Interviewer: An aromatic ring stands out at this site, a phenylalanine set among small side chains on the strands of Vibrio ThiS, a sulfur carrier protein. The design is a 94-residue minibinder.

The target sequence is MIQIFVNGQSLETIPNTSIRDLLRHLKIDQLGTAVALNQSVVPKSQWGEIELKEQDNLVTFHAVAGG

The starting binder is SAAQAEAVIKVLGAKLEFRAKEGAFRGDPEALTEEFIELLRKRDAKGVGRFLKEYVKPEDRNAILSFLRAGREQFKNMVPELAKVLKEAYAEFQ

Predicted structure:
């Protein structure tokens, strides 16, 4: 198990969990969501490739308004 | 923390850039995003509101209001100083 932080809250997950897997587990709508890993924006095309590591800091933001 | 605030500024910037690339604003999306990020780093709430008001197209005004409100609500506990900036920017933008 590794410890990570998502939107300021601590979470444990298995090693080699991708950003995409984490978003699915948390039921975060991937459409219209922006993600920063350790203060760097991660484009959606890379979410399946990037694996979370111990102490990683993830911030997500979803704002869909009319479309 | 300062690291969390920067991460929040970056995701807010990314969402603004996406809307700019969809045509919600007059001007160059990359330049608009850089200015927006700069204003947030300065915590210049009225600057953010005036900047967005100047460049947003009329038909996209409600989307920008929703964006500011959503950012304030989501980050009010994690980065309250930025949430306050977004709250004040909302008031100026209206």
């Amino acid at each position: 198990m590794i410890q990570i932080f998502v939107n300021g809250q601590s979470l444990e997950t298995i090693p080699n969990t991708s950003i995409r897997d984490l978003l699915r587990h948390l039921k975060i709508d991937q459409l219209g969501t922006a993600v920063a890993l350790n203060q760097s924006v991660v484009p959606k095309s890379q979410w399946g490739e990037i694996e979370l590591k111990e102490q990683d800091n993830l911030v997500t933001f979803h704002a869909v308004a009319g479309g | 923390s300062a690291a969390q605030a920067e991460a929040v500024i970056k995701v807010l910037g990314a969402k603004l850039e996406f809307r700019a690339k969809e045509g919600a604003f007059r001007g160059d999306p990359e330049a608009l995003t850089e200015e927006f990020i700069e204003l947030l780093r300065k915590r210049d709430a009225k600057g953010v509101g005036r900047f967005l008001k100047e460049y947003v197209k009329p038909e996209d005004r409600n989307a920008i209001l929703s964006f500011l409100r959503a950012g304030r609500e989501q980050f009010k506990n994690m980065v309250p100083e930025l949430a306050k900036v977004l709250k004040e920017a909302y008031a100026e933008f209206q």

How does the binder meet that ring?

Designer: The ring is target F61. The binder contacts it with V11, L12 and K15 from helix 1, and with F67, A70, Q74 and F75 from helix 4. All structures here, like every gain, loss or lack of change in binding, are computed rather than measured.

Interviewer: Take each variant against the parent sequence, the best design up to that point. What does V8→F/V11→F do?

Designer: It is predicted to weaken binding greatly. In the parent, binder V8 only grazes target V59, while V11 nestles against target A34, V35, A36, V59 and F61. No reliable bound arrangement emerges with the two rings. Crowding is plausible, but this pair cannot show which is responsible.

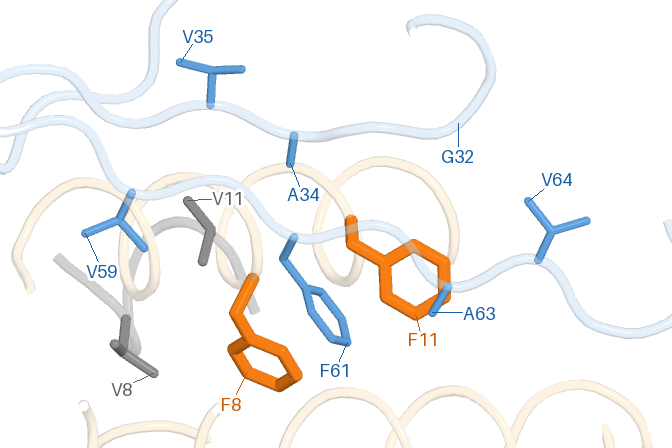
V8→F/V11→F is laid onto the parent pose, with old side chains gray, new ones orange and target residues, including A34, V59 and F61, blue. Dashes in these pictures mark polar contacts in a single prediction; some don't hold up in repeat predictions, and the text doesn't count them.

Interviewer: And A7→Q/L12→I, on the same helix?

Designer: Predicted affinity falls sharply. Binder A7 fits against target Q39 and V59, and L12 against target F61. Glutamine adds length and isoleucine branches closer to the backbone, so either might spoil the fit, but the variant cannot be placed with confidence.

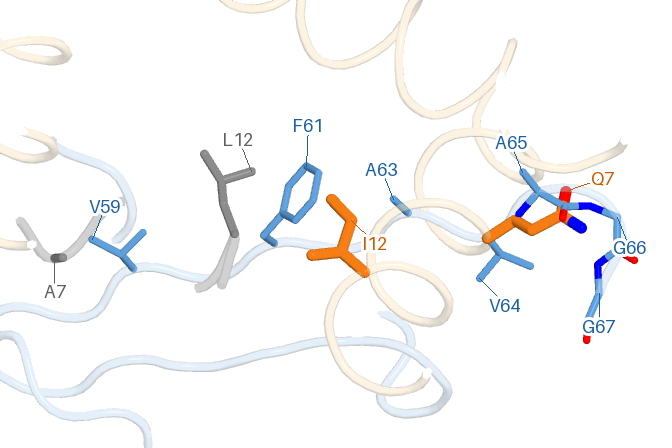
A7→Q/L12→I is overlaid on the parent pose near target V59 and F61.

Interviewer: What about L12→N alone?

Designer: That variant is expected to be a much weaker binder. Leucine offers target F61 a hydrocarbon surface, for which a polar amide is probably a poor substitute. No dependable complex is predicted.

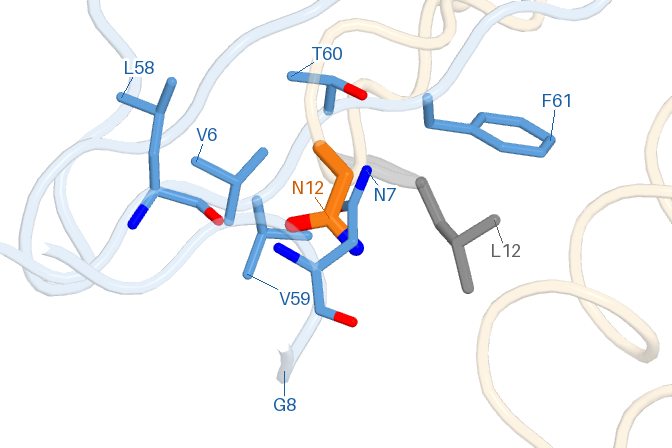
L12→N is superimposed on the parent pose beside target V59, T60 and F61.

Interviewer: On helix 4, how does Q74→Y fare?

Designer: Predicted affinity falls. Glutamine both rests on target F61 and hydrogen-bonds to the backbone of target T60. Tyrosine touches both residues but loses the bond, and binder A70 loses contact with F61. A larger surface apparently does not compensate.

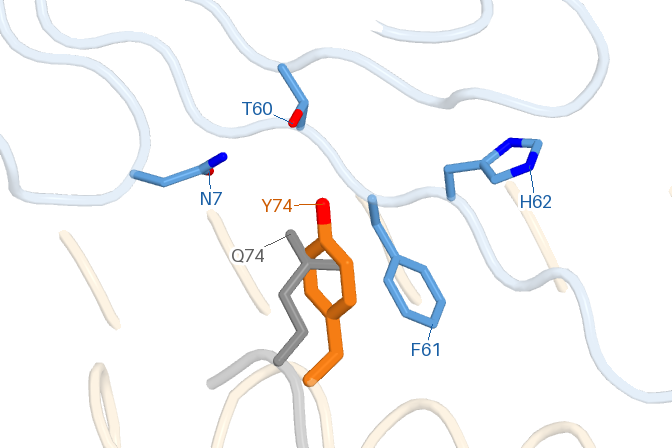
Q74→Y is shown with target T60, F61 and H62.

Interviewer: What happens with E6→G/Q74→I?

Designer: The pair is predicted to weaken binding severely. Binder E6 only brushes target Q39, but glycine could loosen helix 1, while isoleucine's side chain cannot hydrogen-bond as Q74 does. Without a trustworthy pose, both remain guesses.

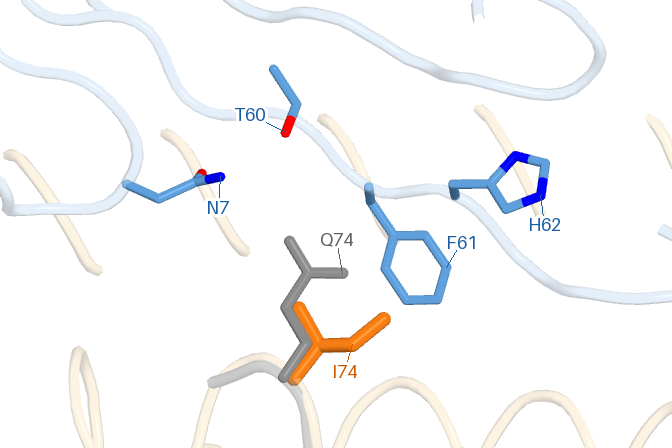
Q74→I appears beside target T60, F61 and H62.

Interviewer: And E6→Y/G71→D?

Designer: Predicted affinity falls steeply. Binder G71, on helix 4, lies at the edge of target F61, where aspartate might force a charge against the ring. The binding geometry is unresolved, and the tyrosine could also contribute.

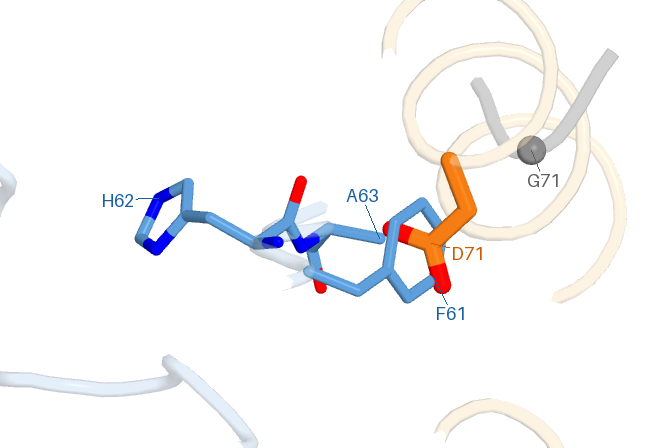
G71→D is laid onto the parent pose near target F61, H62 and A63.

Interviewer: How about K15→N/G71→T?

Designer: We expect a far weaker binder. Binder K15 lies along target A34 and F61 and hydrogen-bonds to the backbone of target G32. Asparagine may be too short and polar for that surface, or threonine too large for the glycine's space. No convincing complex settles the question.

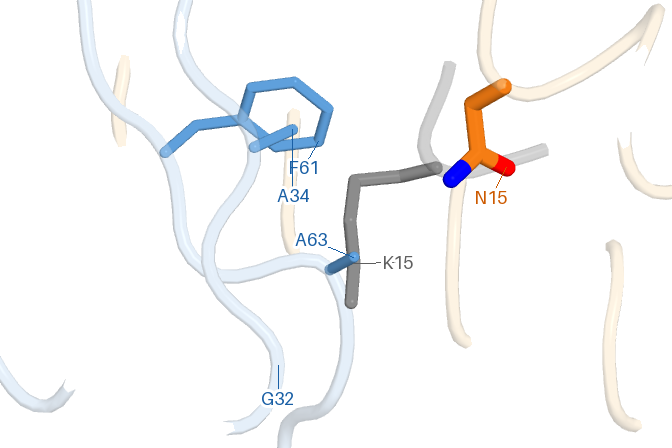
K15→N is shown with target G32, A34 and F61.

Interviewer: What does L12→A do?

Designer: It is predicted to weaken binding greatly, leaving no well-defined pose. Alanine is nonpolar but probably cannot reach target F61 as leucine does. Together with the asparagine result, this suggests that binder position 12 needs enough hydrophobic bulk.

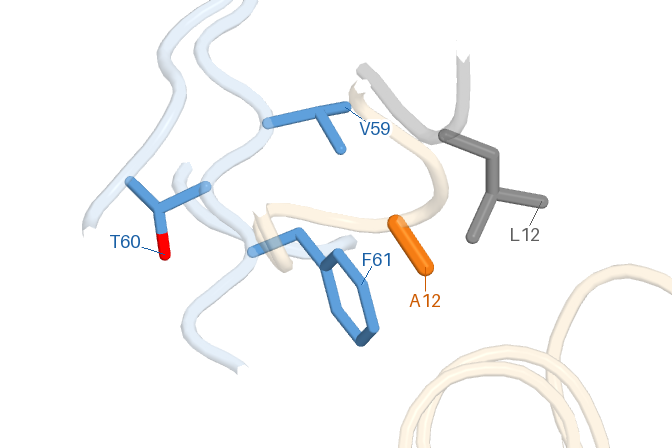
L12→A is overlaid on the parent pose by target V59, T60 and F61.

Interviewer: And Q74→L?

Designer: Predicted affinity falls. Leucine keeps the contact with target F61 but gives up the backbone hydrogen bond, and binder A7 loses touch with target Q39. As with tyrosine, packing alone seems insufficient here.

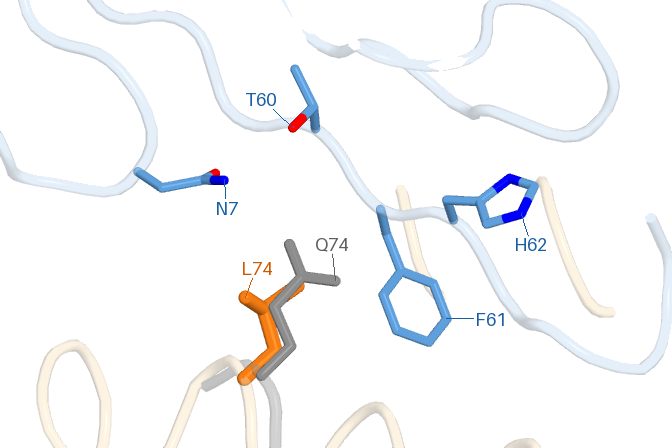
Q74→L is drawn with target T60, F61 and H62.

Interviewer: What comes of V11→L/Q74→N?

Designer: It is expected to be a weaker binder. Leucine keeps valine's partners and adds target T60. Asparagine still touches target F61 and bonds to the backbone of target H62 instead of T60. Binder F75, however, loses contact with target V59. Perhaps the helices sit less snugly, though neither replacement can be singled out.

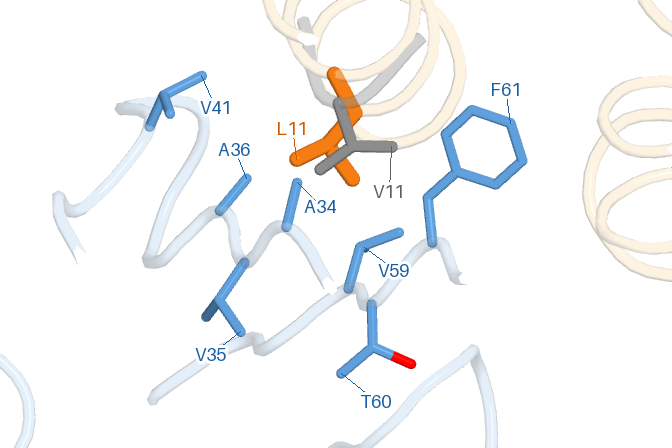
V11→L is shown among target A34, V35, A36, V59, T60 and F61.

Interviewer: And A70→Y/Q74→M?

Designer: This pair is predicted to weaken binding. Tyrosine contacts target V64 where alanine met target F61, and methionine stays on F61 without the hydrogen bond. Either loss could matter.

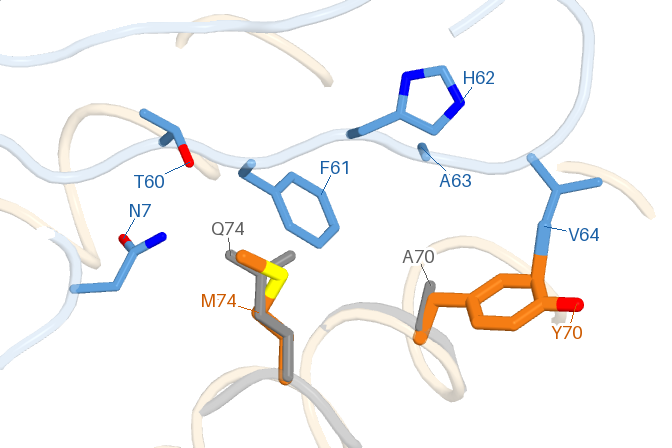
A70→Y/Q74→M appears with target T60, F61 and V64.

Interviewer: How does A14→I/M78→L compare?

Designer: Predicted affinity falls a long way. Binder A14, on helix 1, sits against target V41, and M78, in a loop, against target N7 and V59. Isoleucine might overfill the alanine's space, but the variant's placement is too uncertain to tell.

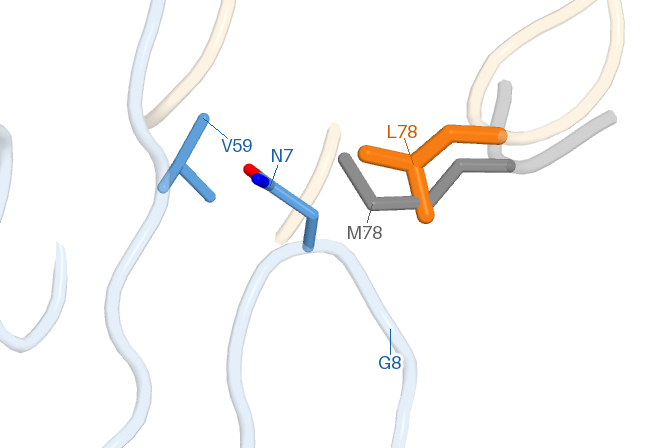
M78→L is shown near target N7, G8 and V59.

Interviewer: What about V11→F by itself?

Designer: A much weaker binder is expected, with no credible bound pose. This replacement is therefore damaging even without V8→F. Valine lies close against the target's strands, and a ring probably has no room there.

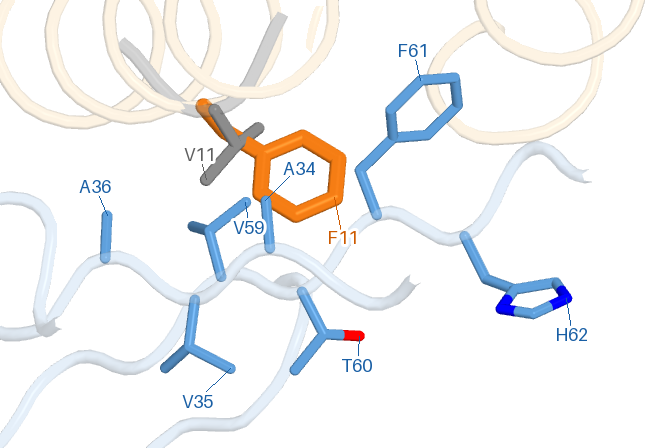
V11→F is superimposed on the parent pose among target A34, A36, V59 and F61.

Interviewer: And K15→I/M78→L?

Designer: The pair is predicted to strengthen binding, and it becomes the parent sequence. Isoleucine gives up the bond to target G32 but contacts target A34, F61 and A63, a nonpolar patch that plausibly suits it. Leucine keeps target N7 and loses V59, while binder Q4 gains a hydrogen bond to target N57. Neither replacement earns the credit alone, although leucine's acceptance here points to A14→I as the earlier problem.

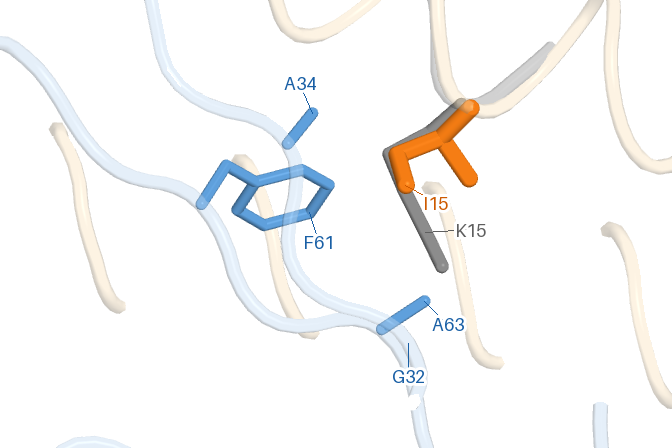
K15→I is drawn with target G32, A34, F61 and A63.

Interviewer: What does V8→A do?

Designer: Predicted affinity rises, so the replacement is carried forward. Alanine, like valine, only skims target V59, and the differences lie elsewhere. Binder Q74 moves its backbone bond from target T60 to H62, and target V59 gains contact with binder L78 while losing binder V11. The smaller side chain may let the binder settle differently.

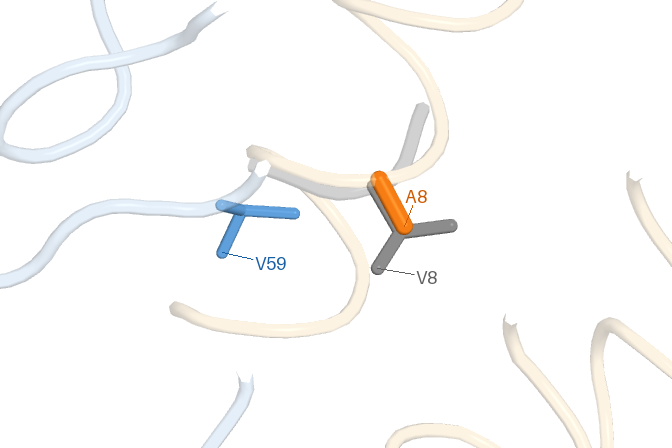
V8→A is shown beside target V59.

Interviewer: How about binder D60→E?

Designer: Predicted affinity is essentially unchanged, and the parent sequence keeps aspartate. Neither acidic side chain makes lasting contact with the target from this spot on helix 4.

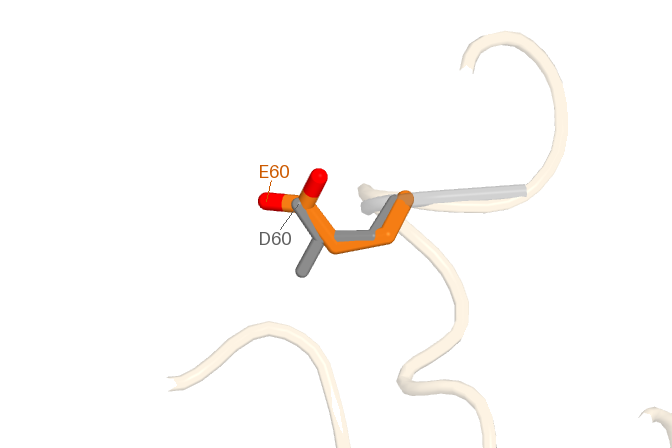
D60→E is shown with no target residue close enough to draw.

Interviewer: And Q4→N/A63→T in the binder?

Designer: That variant is expected to be a stronger binder, and both replacements stay. On helix 1, Q4 only grazes target G8 and N57 in this parent, whereas the shorter asparagine hydrogen-bonds to N57. On helix 4, alanine brushes target G66 and G67, and threonine just G66. The bond is a plausible reason, but its effect is not isolated.

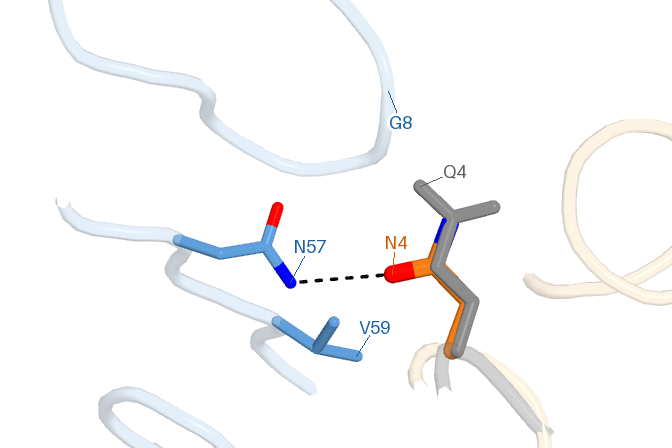
Q4→N appears with target G8, N57 and V59.

Interviewer: Which design is best overall?

Designer: The one carrying Q4→N/V8→A/K15→I/A63→T/M78→L. It is expected to be a far stronger binder than the start, and its interface is modelled with confidence.

Its sequence is SAANAEAAIKVLGAILEFRAKEGAFRGDPEALTEEFIELLRKRDAKGVGRFLKEYVKPEDRNTILSFLRAGREQFKNLVPELAKVLKEAYAEFQ

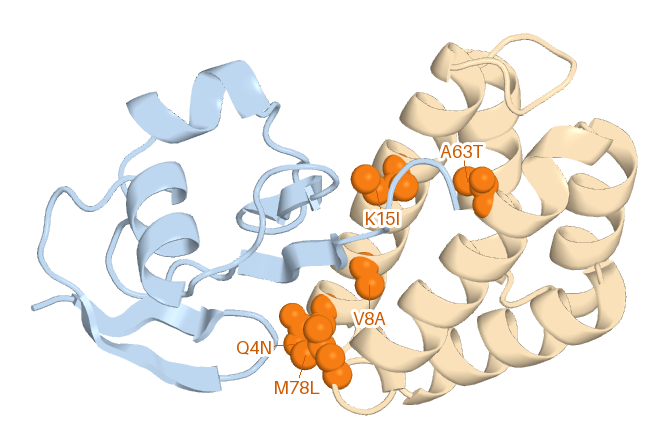
The whole final complex shows the target in pale blue and the binder in pale orange, with side chains that differ from the start as orange spheres.

Interviewer: So what does this target want from a binder?

Designer: The predictions favor a close, mostly nonpolar enclosure of target F61, built from binder V11, L12, I15, F67, A70 and F75. Position 11 suits a compact valine, which also covers target A34 to A36, and position 12 suits leucine. Binder A7, F75 and L78 cover target V59, and A14 meets target V41.

Around that core, they favor hydrogen bonds from binder K10 to the backbone of target Q39, R19 to that of target A63 and V64, and Q74 to that of target H62, plus one from binder N4 to target N57. Glutamine appears to suit position 74 because it can both pack and bond.

They argue against phenylalanine at binder position 11, a small or polar residue at 12, and side chains that merely pack at 74. Keeping 7, 8, 14 and 71 small also looks prudent, though for all but 8 that evidence comes only from paired replacements.